# Nanobody variants against an SCP2 sterol-binding domain

The target is an SCP2 sterol-binding domain-containing protein from Actinomycetota.

Target sequence: MTDATAEFFDALSQSGHEPLLEKAKGTVSFELTNGTRVECWLVTLENGDVNVSRKNAKADCTVRVNKDLFEAIAAGQANAMAAFLRGEVAIDGDMELMALFQRVFPGPPTKRPRRQNGGSVGRSS

Starting nanobody, numbered sequentially: QVQLQESGGGLVQAGGSLRLSCAASGYIASIFFVGWYRQAPGKEREFVAAILRTGDIYYADSVKGRFTISRDNAKNTVYLQMNSLKPEDTAVYYCAAQDKYPSTPSYWGQGTQVTVSS

The predicted pose of the binder on its target:
Amino acid sequence: MTDATAEFFDALSQSGHEPLLEKAKGTVSFELTNGTRVECWLVTLENGDVNVSRKNAKADCTVRVNKDLFEAIAAGQANAMAAFLRGEVAIDGDMELMALFQRVFPGPPTKRPRRQNGGSVGRSS
Amino acid sequence: QVQLQESGGGLVQAGGSLRLSCAASGYIASIFFVGWYRQAPGKEREFVAAILRTGDIYYADSVKGRFTISRDNAKNTVYLQMNSLKPEDTAVYYCAAQDKYPSTPSYWGQGTQVTVSS
């Protein structure tokens, strides 16, 4: 039995410190909808130190997203800011804090596009 | 408070290229992203590309590899280089900007028509 949401936040909490987040300070609340239910995860960030809780508290940034889409983002199958730009994620509050936080999500290869096909080499330069 | 002016649209044959420009003026200090959206007849407006204040760049899957967004900070202008154009790229292209806080209204240009003939 797998809950990819819980796995993501548990891994983040166990890390305790994220070098990618050293310039982030504040709180990010994730409100994940699943049908009529909403589950909340509160992330507190300071100097790369990360604390995760299930508190439902005011945050500097609140991110509202369907649980299925959140899990796709956590698995690297979708991008959080791209989804926001498409209107699939709602953000209230400090967007720059969320832009910093989203760096902990896995993403596609950063240097070159992935190409697959019968006749083409999947490289650029 | 923020004004956006697009230019560079037009008619082009499939496989061709166009470069769109979006010049921003007014109170721009808190703009979080500038981007491009498009709307084809009978369809909803859709995301194309954006560049964040941080420099991070995002593309819709349908345009990755063909379109390139860039920014000239000295001119407060964002560009969309559109290569390998297809008839399905035909749409009105809108420049959009969003303040750092999403609760503030988004800013939109008037749009520029791009028509790709087969």

Every structure and effect on binding here is a computational prediction, not a measurement.

## Variant 1

What is the net effect on binding of giving the starting nanobody leucine in place of Ala50 and phenylalanine in place of Tyr101?

A large predicted loss. Ala50 in CDR2 sits against the target's Leu85, and Tyr101 in CDR3 lies along its Gly93 and Asp94. The variant has no reliable placement on the target. Leucine may crowd Leu85, or the tyrosine hydroxyl may matter. The starting design remains the incumbent, the best so far.

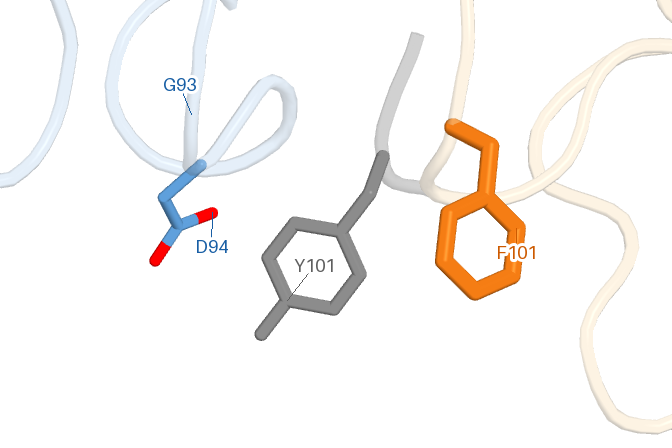
Phenylalanine (orange) in place of Tyr101 (gray), laid onto the earlier pose beside target Gly93 and Asp94 (blue). Only one of the repeated predictions is pictured each time, with dashes for its possible hydrogen bonds; the discussion ignores those that don't recur across predictions.

## Variant 2

Consider isoleucine in place of Phe32 and threonine in place of Tyr101. Do they raise, lower or preserve binding?

They lower predicted binding sharply, so neither is kept. Phe32 in CDR1 spans the target's helical Met81, Met95, Glu96 and Ala99. The variant finds no convincing pose, perhaps because short, branched side chains cannot cover what the two rings do.

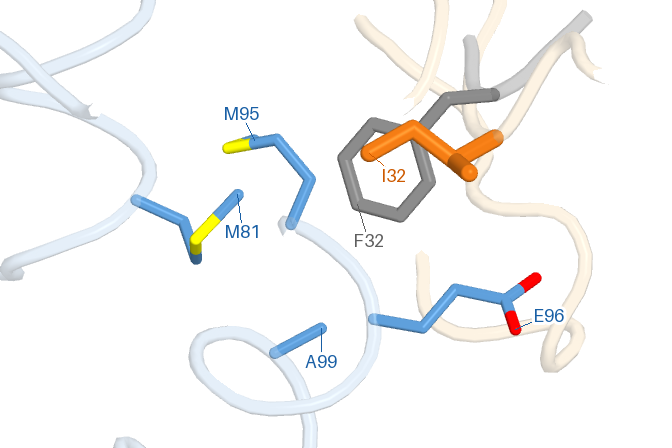
Isoleucine in place of Phe32, with target Met81, Met95, Glu96 and Ala99.

## Variant 3

Would a variant with lysine in place of Phe32 and asparagine in place of Leu52 outcompete the incumbent?

No, it is predicted to lose badly. Leu52 in CDR2 grazes the target's Met81 and Ala99, within the patch Phe32 covers. No dependable pose emerges. Although lysine could in principle pair with the target's Glu96, polar groups probably suit this largely greasy surface poorly.

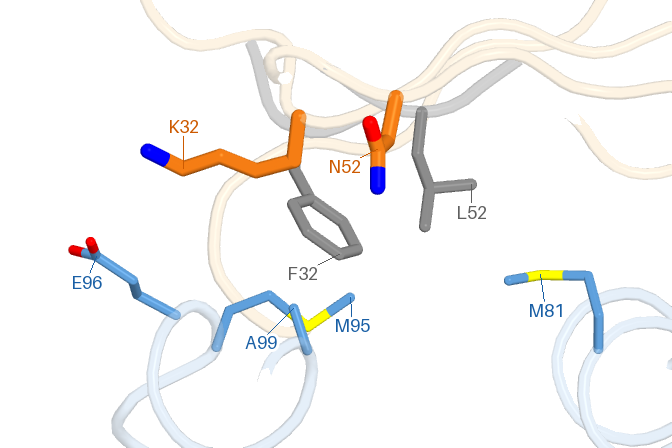
Lysine in place of Phe32 and asparagine in place of Leu52, with target Met81, Met95, Glu96 and Ala99.

## Variant 4

What is the net effect of tryptophan in place of Leu52 and tyrosine in place of Pro102?

A steep drop in predicted binding. Pro102 in CDR3 rests on the target's Met95, while Leu52 lies at the edge of its Met81 and Ala99. The variant cannot be placed with confidence, and either bulky ring might be too large.

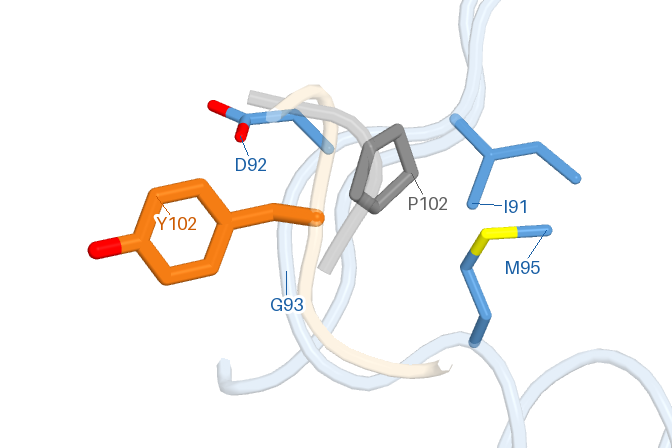
Tyrosine in place of Pro102, with target Ile91, Asp92, Gly93 and Met95.

## Variant 5

Consider tryptophan in place of Phe33 and methionine in place of Tyr58. Does binding rise, fall or hold?

It is predicted to fall steeply. Phe33 in CDR1 meets the target's Phe84 and Leu85. Tyr58 in CDR2 covers target Met81, Ala82 and Leu85 and hydrogen-bonds to target Gln102. The variant's pose is unresolved; both mutations plausibly disturb the fit around Leu85.

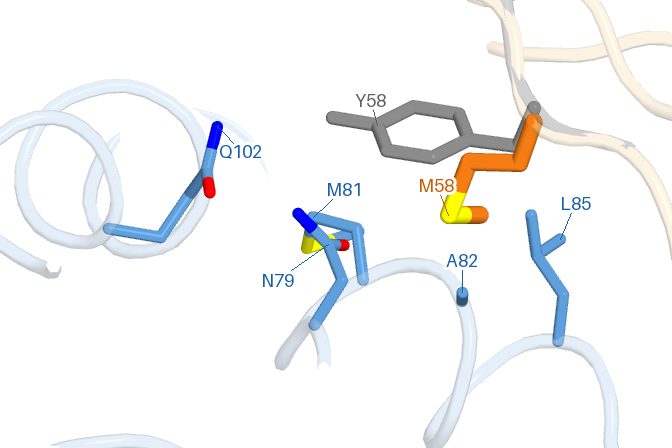
Methionine in place of Tyr58, laid onto the earlier pose near target Met81, Ala82, Leu85 and Gln102.

## Variant 6

Would glutamine in place of Phe32 and asparagine in place of Asp99 beat the incumbent?

No, the variant would plausibly lose. Gln32 retains only the target's Met95, and CDR3 position 99 loses its light touch on that residue. In a shifted pose, binder Phe33 gains Met95, but Pro102 leaves it, and Lys100 trades packing against target Glu96 for Asp94. Thinner hydrophobic coverage may contribute.

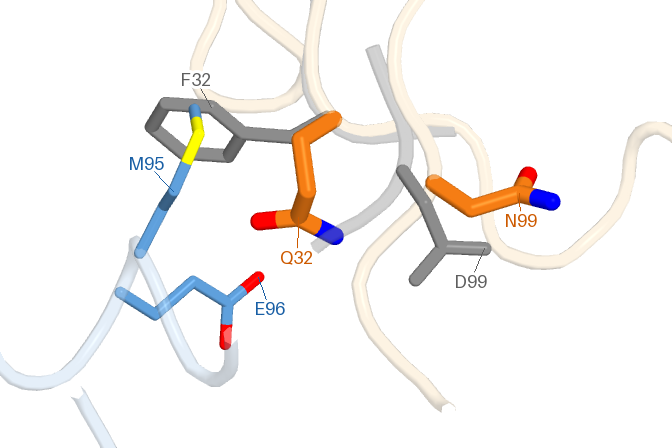
Glutamine in place of Phe32 and asparagine in place of Asp99, with the old binder laid onto the new pose near target Met95 and Glu96.

## Variant 7

How does binding change overall with histidine in place of Tyr58 and arginine in place of Asp99?

The prediction is a large loss. The pose moves, and His58 keeps the target's Ala82 and Leu85 but loses Met81 and the hydrogen bond to Gln102. Arg99, like aspartate, only skims target Met95. The smaller ring or the reversed charge could be responsible.

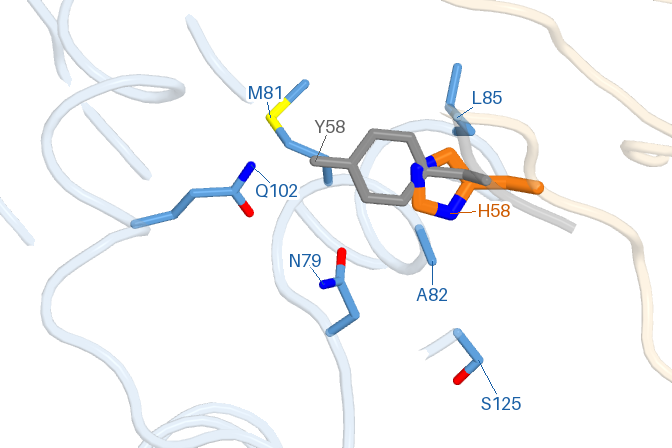
Histidine in place of Tyr58, near target Met81, Ala82, Leu85 and Gln102.

## Variant 8

Consider tryptophan in place of Phe33 and leucine in place of Tyr58. Is binding raised, lowered or preserved?

Predicted binding is greatly lowered. No trustworthy pose replaces the original contacts around the target's Leu85. Leucine is hydrophobic but lacks tyrosine's flat face and hydroxyl. Since variant 5 also carries Trp33, tryptophan alone could explain both results.

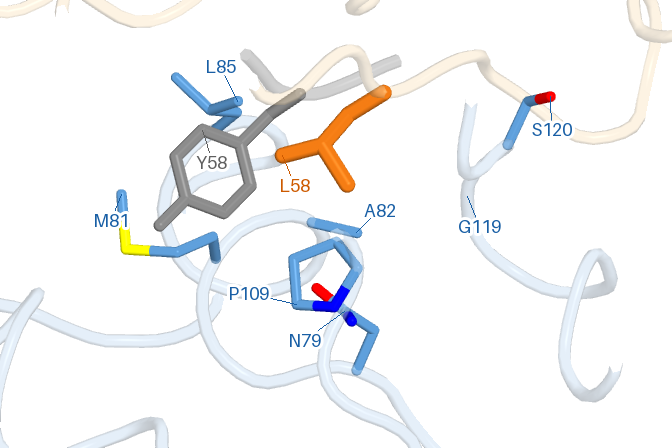
Leucine in place of Tyr58, near target Met81, Ala82 and Leu85.

## Variant 9

Would threonine in place of Phe33 and tryptophan in place of Tyr58 outcompete the incumbent?

No, the variant is expected to fall far behind, and its placement is uncertain. Threonine may leave the target's Phe84 and Leu85 underfilled, while tryptophan may fit poorly against its Met81 and Ala82. The starting design still stands.

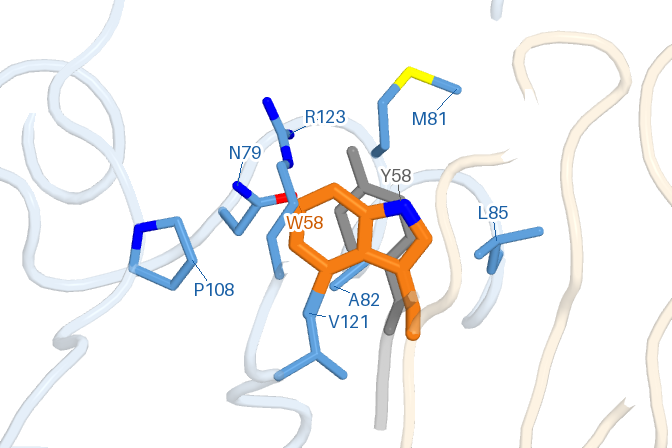
Tryptophan in place of Tyr58, near target Met81, Ala82 and Leu85.

## Variant 10

What is the net effect of serine in place of Lys100 and glycine in place of Pro102?

A predicted gain in binding, making this the new incumbent. Lys100's salt bridge to the target's Glu96 and Pro102's packing against its Met95 disappear. Instead, Ser100 hydrogen-bonds to Glu96, and the main chains pair: Ser100 with target Met95, and Gly102 with target Gly93. Glycine has the backbone NH that proline lacks, which plausibly helps, though the mutations' shares cannot be separated.

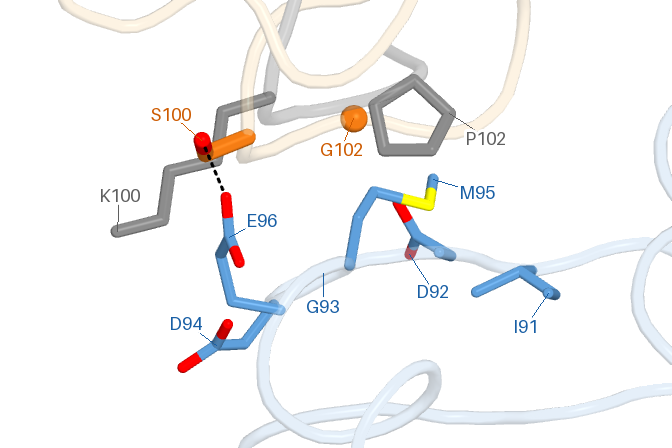
Serine in place of Lys100 and glycine in place of Pro102, along target Ile91 through Glu96.

## Variant 11

Consider phenylalanine in place of Gln98 and asparagine in place of Asp99. Do they raise, lower or preserve binding?

They lower it, by prediction, and are dropped. Gln98 in CDR3 leans on the target's Met95, whereas Phe98 meets its Phe84 and Leu85. Asn99 still just brushes Met95. Binder Phe33 gains Met95, while Phe32 loses target Met81, suggesting that the extra ring disturbs existing packing.

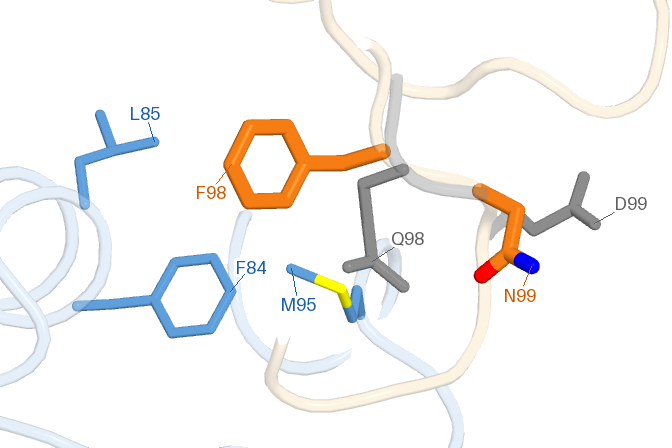
Phenylalanine in place of Gln98 and asparagine in place of Asp99, with target Phe84, Leu85 and Met95.

## Variant 12

Would glycine in place of Ser100 and asparagine in place of Tyr101 outcompete the incumbent?

No, it would plausibly lose. Ser100's hydrogen bonds give way to faint contact with the target's Gly93, Asp94 and Met95. Tyr101 rests against Asp94, but Asn101 scarcely reaches Gly93. The pose shifts and binder Gly102 loses its backbone bond, so the loop may be too loosely held.

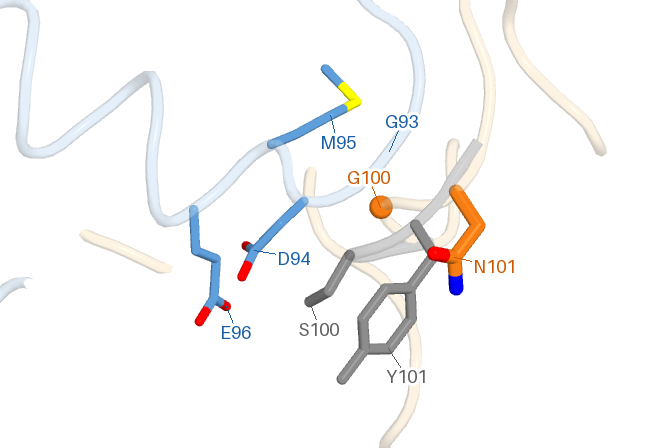
Glycine in place of Ser100 and asparagine in place of Tyr101, beside target Gly93 through Glu96.

## Variant 13

What is the net effect of lysine in place of Ser100 and proline in place of Tyr101?

A predicted loss, so the incumbent stays. Lys100 merely grazes the target's Met95, with neither serine's hydrogen bonds nor its former salt bridge. Pro101 moves from target Asp94 to Asp92 and Gly93. Binder Gly102 pairs with target Ile91 instead of Gly93, and Ser103 meets target Ala90. The loop appears to slip into a less favorable register.

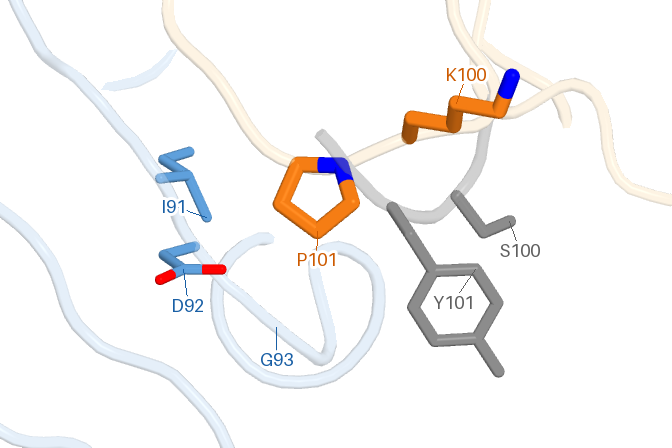
Lysine in place of Ser100 and proline in place of Tyr101, with the old binder laid onto the new pose near target Ile91, Asp92 and Gly93.

## Variant 14

Consider serine in place of Thr54 and serine in place of Thr104. Does binding rise, fall or hold?

It is predicted to rise, and both mutations carry forward. Neither threonine contacts the target consistently. Ser54 in CDR2 remains uninvolved, and Ser104 in CDR3 lightly touches the target's Ile91. The pose shifts, and binder Ser100 loses its hydrogen bond to target Glu96. These contacts do not explain the gain.

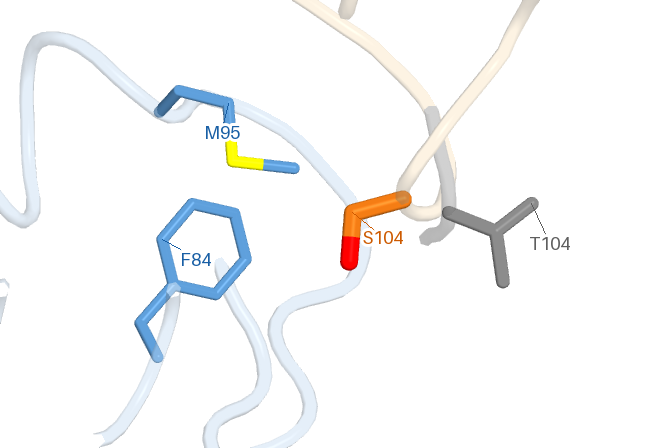
Serine in place of Thr104, with target Phe84 and Met95.

## Variant 15

Would methionine in place of Phe32 and leucine in place of Ser104 beat the incumbent?

No, it is predicted to lose heavily. In an altered pose, Met32 keeps the target's Met95 and Glu96 but gives up Met81 and Ala99. Leu104 loses the touch on target Ile91. Hydrophobicity alone may not replace the breadth of a ring at position 32.

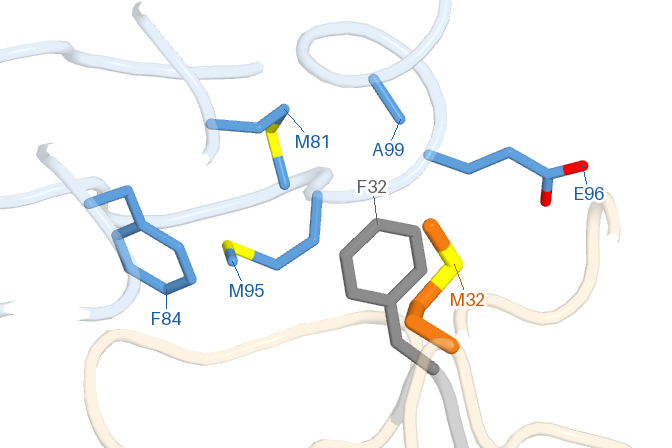
Methionine in place of Phe32, with target Met81, Phe84, Met95, Glu96 and Ala99.

## Variant 16

What is the net effect of phenylalanine in place of Ile31 and glutamate in place of Asp99?

A predicted gain, and both are kept. Position 31 in CDR1 has no consistent target contact before or after, and Glu99 skims the target's Met95 as aspartate does. The contacts leave the improvement unexplained.

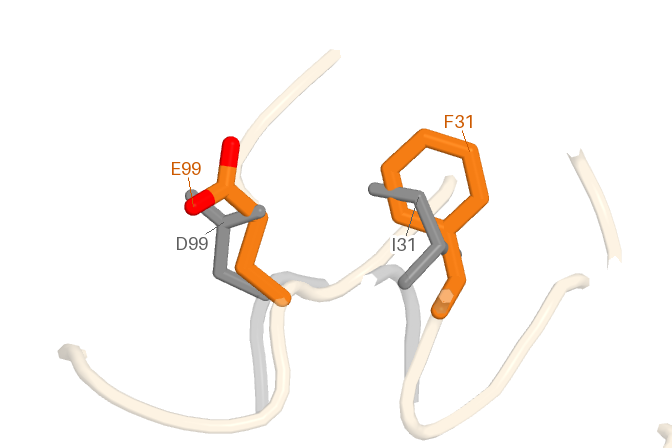
Phenylalanine in place of Ile31 and glutamate in place of Asp99, with no target residue close enough to draw.

## What this target wants

Variant 16 is the best design overall, with a confidently modelled interface and predicted binding far better than the start. It carries Phe31, Ser54, Glu99, Ser100, Gly102 and Ser104.

Final sequence: QVQLQESGGGLVQAGGSLRLSCAASGYIASFFFVGWYRQAPGKEREFVAAILRSGDIYYADSVKGRFTISRDNAKNTVYLQMNSLKPEDTAVYYCAAQESYGSSPSYWGQGTQVTVSS

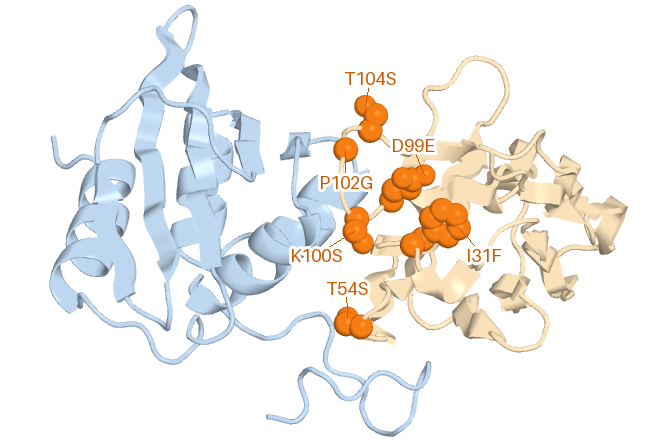
The final complex, with the target pale blue, the binder pale orange and side chains that differ from the start as orange spheres.

The predictions favor keeping the binder's aromatic side chains on the target's helices: Phe32 across Met81, Met95, Glu96 and Ala99; Phe33 on Phe84 and Leu85; and Tyr58 on Met81, Ala82 and Leu85. Target Leu85 also meets the binder's small Ala50 and framework Phe47, and its backbone hydrogen-bonds to framework Tyr37. In the final model, binder Leu52 rests on Met81 and Arg53 forms a salt bridge with Glu96.

In CDR3, they favor a small Ser100 and Gly102, whose backbones pair with target Met95 and Gly93. Around them, binder Gln98 meets Met95, Tyr101 covers Gly93 and Asp94, and Ser103 meets Asp92. An acidic residue at binder position 99 may also help, despite little direct contact.

They disfavor replacing the binder's Phe32, Phe33, Tyr58 or Tyr101, adding bulk at positions 50, 52, 98, 102 or 104, and shifting CDR3's backbone pairing. Because every variant changes two residues, each single-position preference remains an inference.